Researcher: The target is a GNAT family N-acetyltransferase from Actinomycetes, possibly just one domain of it, and the binder is a nanobody.

Target: MEPVEINAGTWYLRALRADDRVDDRPALADLGEHRADYVSALAAQWDSDALYSWAVCEPTTGELLAEVTLDPATRTVTTRARPGHEQAGQTGADAVQRFAAAMLG

Starting nanobody: QVQLVETGGGLVQAGGSLRLSCATSGFTVSTYIMGWYRQAPGKERELVASISKEGGTFYADSVKGRFTISRDNAKNTISLEMNSLKPDDTAVYYCNILRGRGLRRSNWGQGTQVTVSS

Predicted starting complex, target first:
Amino acid sequence: MEPVEINAGTWYLRALRADDRVDDRPALADLGEHRADYVSALAAQWDSDALYSWAVCEPTTGELLAEVTLDPATRTVTTRARPGHEQAGQTGADAVQRFAAAMLG
Amino acid sequence: QVQLVETGGGLVQAGGSLRLSCATSGFTVSTYIMGWYRQAPGKERELVASISKEGGTFYADSVKGRFTISRDNAKNTISLEMNSLKPDDTAVYYCNILRGRGLRRSNWGQGTQVTVSS
């Protein structure tokens, strides 16, 4: 499906981006993710319903603090948080779990 | 041809209520996951509520307990009941498909403006 933006408390959840306006790759490198095609692969997985993915963003700067993924086949939610942002990651994952319950019913 | 028409917006004082309606044509709402979205000036469009094919509901944390999504299968409409409105709820509100086979979210309506004054 097309990506869906979610609010989770004070945090904003959006698809990962690597374009002229927003580039998540520096923050992804902090998570240990260095593949050049990672963001484009995530976009293709959204379109095919193979995997859904969100950047949990700081609301003022738009910076990626954590990544949340949802496997719609297994309903598995996974998160990776940058050091010190584990709460943002957890809050984002909880919202995605509630979203999955509505979508996958 | 897919069409979505949002109505029911307006100017309301903080603490007030509005009921938005989404008239749809070209598809059957009960066979899709449907959503209400909003977009404030200078911000990204965000999901505020969704309803599954089975009637399960999801709400953004910022509106949970204040907004209620519903679907009328006979009228092919979805609605958003908005209570205890806050200035931060000021936005253009849109309905659309969240997920469904063969349809994409490219057919946005004009939306309906909700303005909440203090």
């Amino acid at each position: 499906m097309e990506p869906v933006e979610i609010n989770a408390g004070t945090w904003y959840l959006r698809a990962l981006r690597a374009d002229d306006r927003v580039d998540d790759r520096p923050a992804l490198a902090d998570l240990g993710e260095h593949r050049a095609d990672y963001v484009s692969a995530l976009a293709a997985q959204w379109d095919s319903d193979a995997l859904y993915s969100w950047a949990v963003c700081e609301p003022t700067t738009g910076e990626l603090l954590a990544e949340v993924t949802l496997d719609p086949a297994t309903r598995t939610v996974t998160t990776r948080a940058r050091p010190g942002h584990e709460q943002a990651g957890q809050t984002g994952a909880d919202a995605v779990q509630r979203f999955a319950a509505a979508m996958l019913g | 041809q897919v069409q979505l028409v949002e109505t029911g917006g307006g100017l309301v004082q903080a603490g007030g209520s509005l009921r938005l309606s989404c008239a749809t044509s070209g598809f059957t709402v009960s066979t899709y996951i449907m959503g209400w979205y909003r977009q404030a000036p200078g911000k990204e469009r965000e999901l505020v509520a969704s309803i599954s094919k089975e009637g399960g509901t999801f709400y953004a944390d910022s509106v949970k307990g204040r907004f209620t999504i519903s679907r009328d299968n006979a009228k092919n409409t979805i609605s958003l009941e908005m209570n205890s409105l806050k200035p931060d709820d000021t936005a253009v509100y849109y309905c659309n498909i969240l997920r469904g086979r063969g349809l994409r979210r490219s057919n946005w309506g004009q939306g309906t403006q909700v303005t909440v004054s203090s």

What is the site like?

Modeller: It combines the target's N-terminal stretch, including M1, E2, V4 and I6, with a helix bearing F99, A102 and M103, just before the terminal G105. Acidic D47 and D49 lie to one side. Numbering is sequential along each chain, not an antibody scheme. Every structure, and every gain, loss or lack of change, is computed rather than measured.

Researcher: Each trial modifies the parent, the best design so far. Weaker or stronger: the binder with G56W in CDR2 and S106E in CDR3?

Modeller: Predicted weaker. Binder G56 only grazes target A102, and S106 grazes target E2. The variant has no reliable placement, but tryptophan may crowd the helix, or the new glutamate may repel E2.

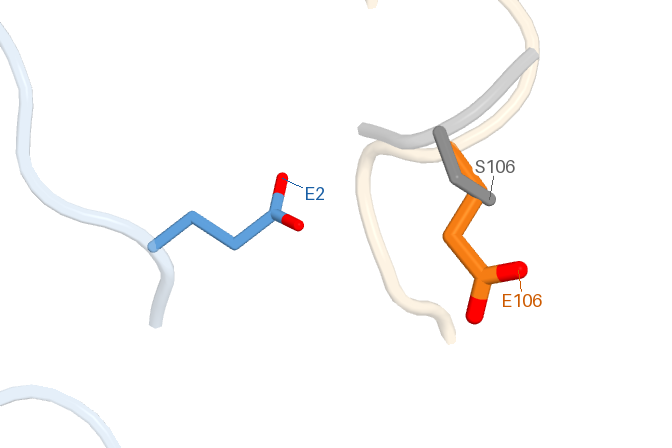
S106E near target E2, overlaid on the parent's pose, with the old side chain gray, the new orange and target residues blue. Here and below, any dashes link polar atoms that lie close in one sampled model; only those that persist from model to model count as bonds in the text.

Researcher: Any binding benefit from S52T and T57K, both in CDR2?

Modeller: None, a predicted liability. Both original residues lie at the edge of target A102. With an added methyl branch and a long cationic chain, the binding arrangement becomes uncertain, and the cause is unclear.

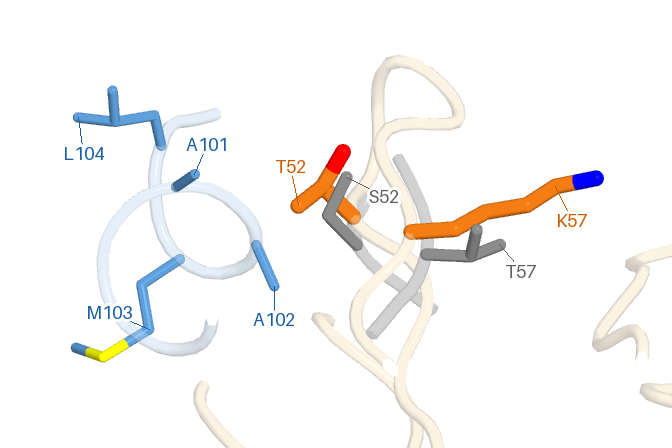
S52T and T57K beside target A101, A102, M103 and L104.

Researcher: What would you anticipate from E54K and G56N in CDR2?

Modeller: A predicted improvement, so this becomes the parent. Binder E54 hardly reaches target G105, whereas K54 rests against it and hydrogen-bonds to its backbone. N56 makes fuller contact with target A102 than glycine does, and binder L98 gains target M1. Lysine plausibly suits the chain's negatively charged end, though either substitution could be responsible.

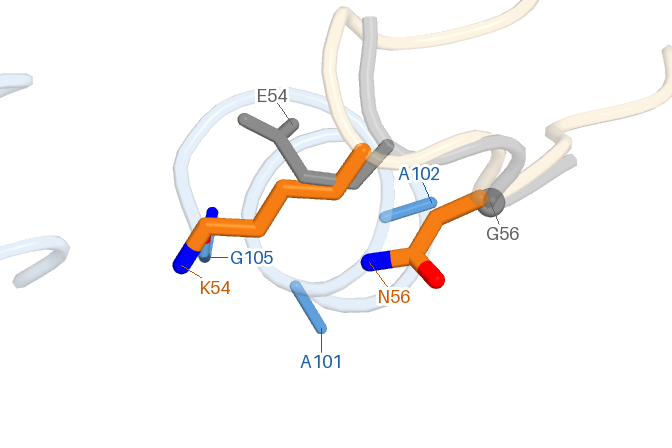
E54K and G56N with target A101, A102 and G105.

Researcher: Do S52D in CDR2 and R104Y in CDR3 push affinity up or down?

Modeller: Sharply down, in the prediction. In the parent, S52 lies against target M103 and R104 forms a salt bridge with target D47. The variant's placement is unresolved. Aspartate may fit poorly against a greasy methionine, and tyrosine cannot supply the positive charge.

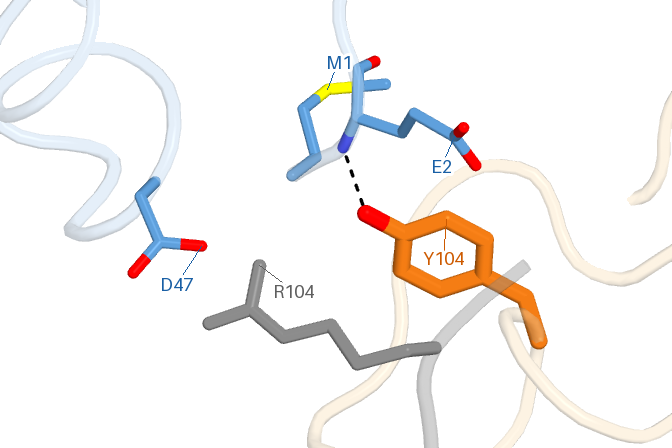
R104Y with target M1, E2 and D47.

Researcher: Weaker or stronger with I33M in CDR1 and L98M in CDR3?

Modeller: Predicted stronger, and both carry forward. M33 keeps isoleucine's contact with target M103. M98 only brushes target M1 and V4, whereas leucine presses against both and F99. The binder shifts: its F58 trades target R98 for M103, and its D61 gives up bonds to target G9 and R98 for a hydrogen bond with N7. Flexible methionines may permit a better overall seating despite those losses.

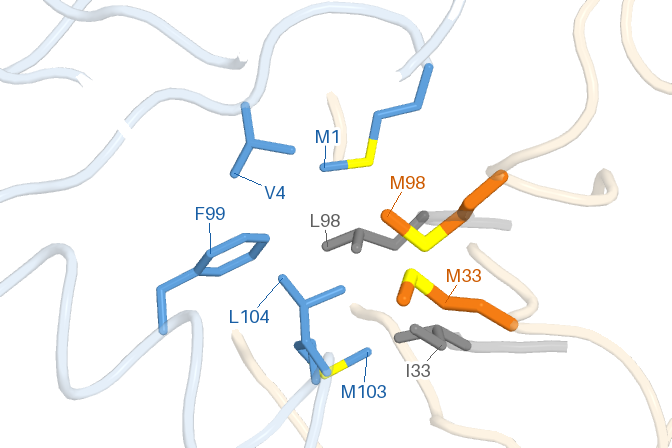
I33M and L98M among target M1, V4, F99, M103 and L104.

Researcher: Any benefit from S52D with F58R, both in CDR2?

Modeller: None, a large predicted loss with no dependable pose. The parent's S52 touches target M103, and its F58 covers target I6, F99 and M103. Putting two charges against this hydrophobic patch is probably costly.

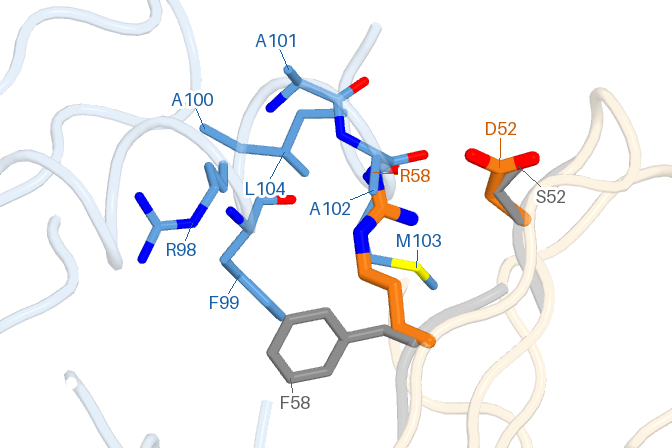
S52D and F58R overlaid on the parent's pose, beside target R98 through L104.

Researcher: What would you expect from F58V in CDR2 and R105N in CDR3?

Modeller: A steep predicted decline. The binder cannot be placed with confidence. Valine stays hydrophobic but may be too short to cover the ring's patch, while asparagine cannot reproduce R105's salt bridge with target D47.

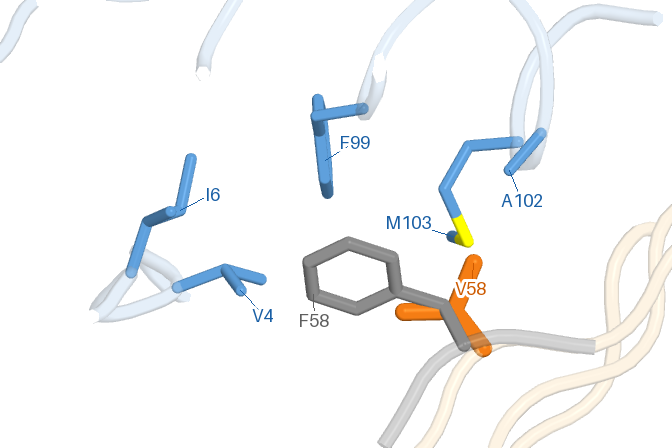
F58V facing target V4, I6, F99, A102 and M103.

Researcher: Up or down with I51T and T57G in CDR2?

Modeller: Far down, as modelled. Both positions skim target M103 before and after, and position 57 loses its slight touch on A102. The larger changes are in CDR3: binder G100 loses its hydrogen bond to target D49, and R101 its salt bridge to D47, although R105 gains one with target E2. A smaller residue at 51 and a flexible glycine might loosen CDR2, but the local contacts don't explain the distant losses.

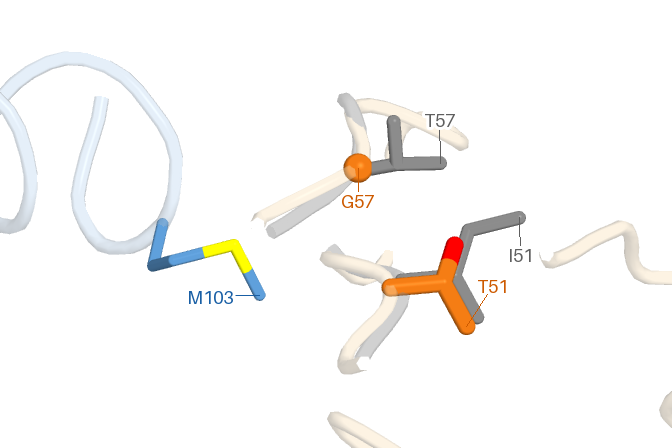
I51T and T57G near target M103.

Researcher: Weaker or stronger with K54S and T57F in CDR2?

Modeller: Predicted weaker. Serine scarcely reaches target G105, so lysine's hydrogen bond disappears. F57 only skims target M103, making little use of its ring, and binder M98 moves closer to target M1. The lost bond is a plausible cause, though it isn't isolated.

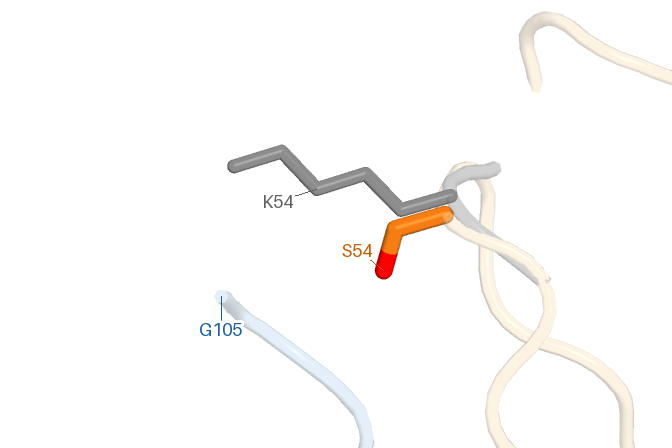
K54S beside target G105.

Researcher: Any benefit from M98S with R105N, both in CDR3?

Modeller: None, the prediction is much worse and the pose uncertain. Serine replaces a hydrophobic chain lightly touching target M1 and V4, and the charge pairing R105 with target D47 is removed. Both variants containing R105N fare badly, which casts suspicion on it without clearing its partners.

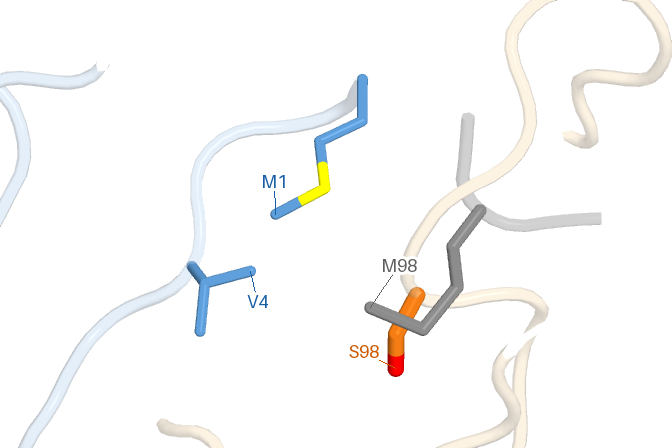
M98S near target M1 and V4.

Researcher: And if you tried S50T in CDR2 with M98I in CDR3?

Modeller: A large predicted decline. The parent's S50 meets target M103, while M98 borders M1 and V4. Both replacements branch close to the backbone and may fit awkwardly, but no trustworthy pose emerges to check that.

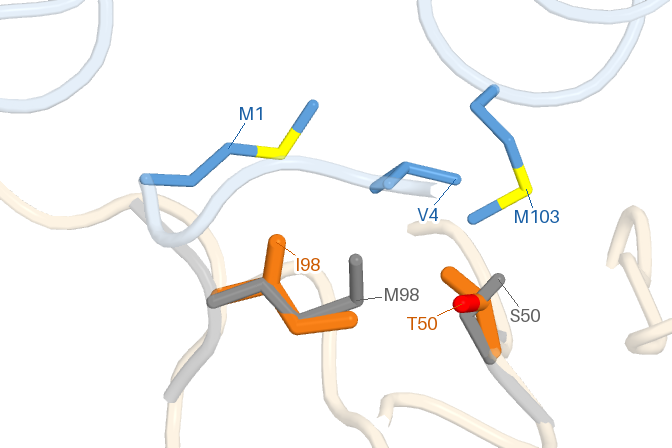
S50T and M98I overlaid on the parent's pose, with target M1, V4 and M103.

Researcher: Would you say I51F and K54L in CDR2 move affinity up or down?

Modeller: Well down, by the prediction, with no settled placement. Leucine has no amine to replace lysine's bond to target G105. Binder I51 has little contact with target M103, so a bulky ring there might instead disturb the nanobody's own packing.

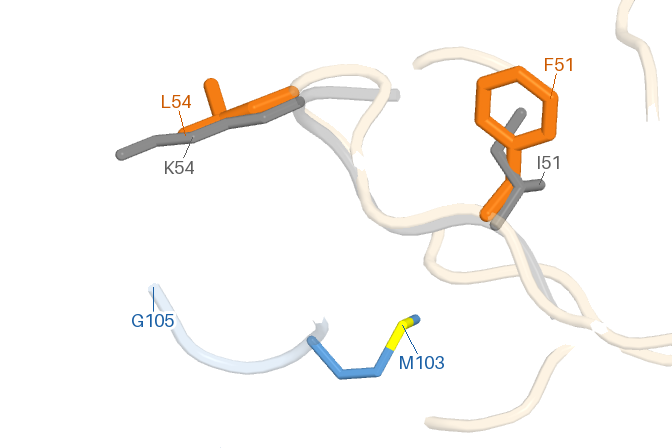
I51F and K54L with target M103 and G105.

Researcher: Weaker or stronger with S50M in CDR2 and G102E in CDR3?

Modeller: Predicted much stronger, making this the parent. Serine touches only target M103, while M50 reaches V4, F99 and M103. A long, flexible, nonpolar chain seems to fill space between the strand and helix. Binder position 102 has no persistent target contact as either residue, so the contacts point to M50, though E102 could contribute indirectly.

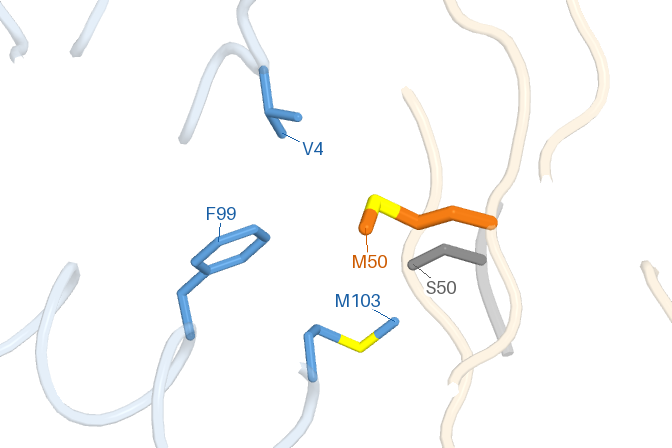
S50M with target V4, F99 and M103.

Researcher: Any benefit from M33L in CDR1 and T57I in CDR2?

Modeller: None, it's a predicted setback. L33 still meets target M103, and position 57 swaps a faint touch on M103 for one on A102. But the binder shifts, separating its M50 from target V4, S52 from M103 and R45 from E2. Binder L47 gains a backbone hydrogen bond with target E5, yet binder E44 also approaches that acid, probably unfavorably.

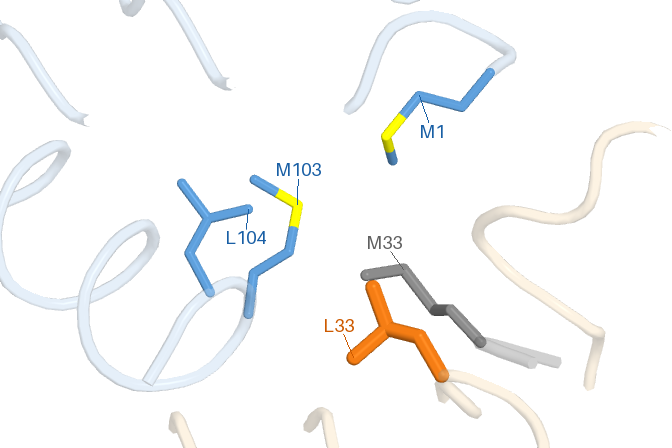
M33L with target M1, M103 and L104.

Researcher: What would you anticipate from M33L with R104H in CDR3?

Modeller: A severe predicted decline. Binder R104 touches target M1 and holds D47 by a salt bridge and a hydrogen bond to its backbone. The shorter, mostly neutral histidine keeps no lasting contact. L33 retains target M103 and binder L47 gains F99, but the pose shifts again, with the same three losses and the same approach to E5. That recurrence implicates M33L, while losing the arginine may deepen the drop.

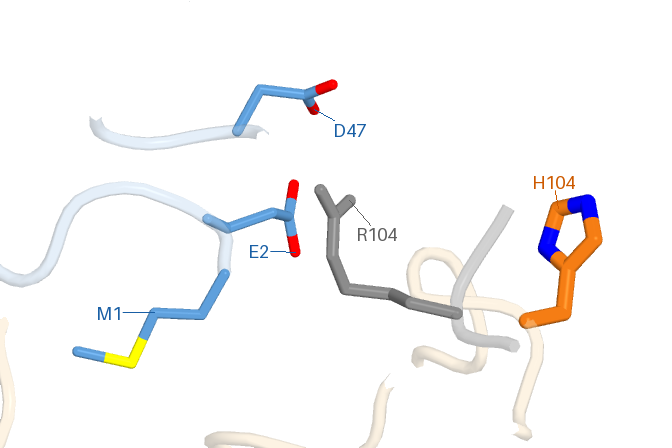
R104H with target M1, E2 and D47.

Researcher: Up or down with F58L in CDR2 and R105P in CDR3?

Modeller: Strongly down in the prediction, and the pose is unreliable. The parent's F58 spans target V4, I6, F99 and M103, which leucine may cover less well. Proline cannot form R105's salt bridge with target D47 and also constrains the backbone.

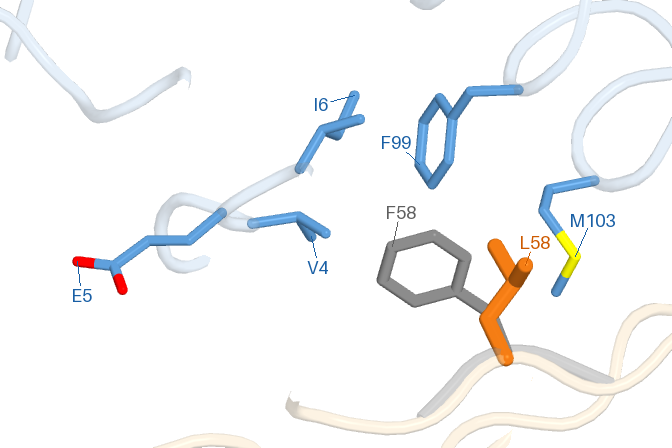
F58L overlaid on the parent's pose, with target V4, E5, I6, F99 and M103.

Researcher: Which design is best overall?

Modeller: The one carrying I33M, S50M, E54K, G56N, L98M and G102E. It is predicted to bind far better than the start, with a confidently modelled interface.

Final nanobody: QVQLVETGGGLVQAGGSLRLSCATSGFTVSTYMMGWYRQAPGKERELVAMISKKGNTFYADSVKGRFTISRDNAKNTISLEMNSLKPDDTAVYYCNIMRGRELRRSNWGQGTQVTVSS

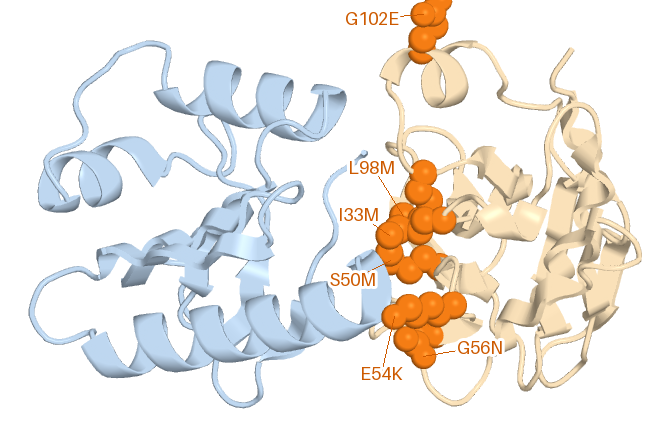
The final complex, with the target pale blue, the binder pale orange and side chains that differ from the start as orange spheres.

Researcher: What does this target want from a binder?

Modeller: The predictions favor hydrophobic cover over target V4, I6, F99 and M103, supplied by the binder's aromatic F58, flexible M33 and M50, and framework L47, with a small, neutral S52 alongside. At the helix end, they favor polar side chains that bond to the target backbone: K54 to G105 and N56 to A102.

The acidic flank appears to suit arginines. Binder R99 pairs with target D49, and R101, R104 and R105 with D47. In the framework, R45 pairs with target E2, and D61 hydrogen-bonds to N7.

The predictions discourage charge against the hydrophobic patch, smaller residues at binder position 58, leucine at 33, and removing the positive charges at 54, 104 or 105. No variant altering I51 or T57 improves either, despite their slight contacts. Because every substitution comes in a pair, these individual preferences remain inferences.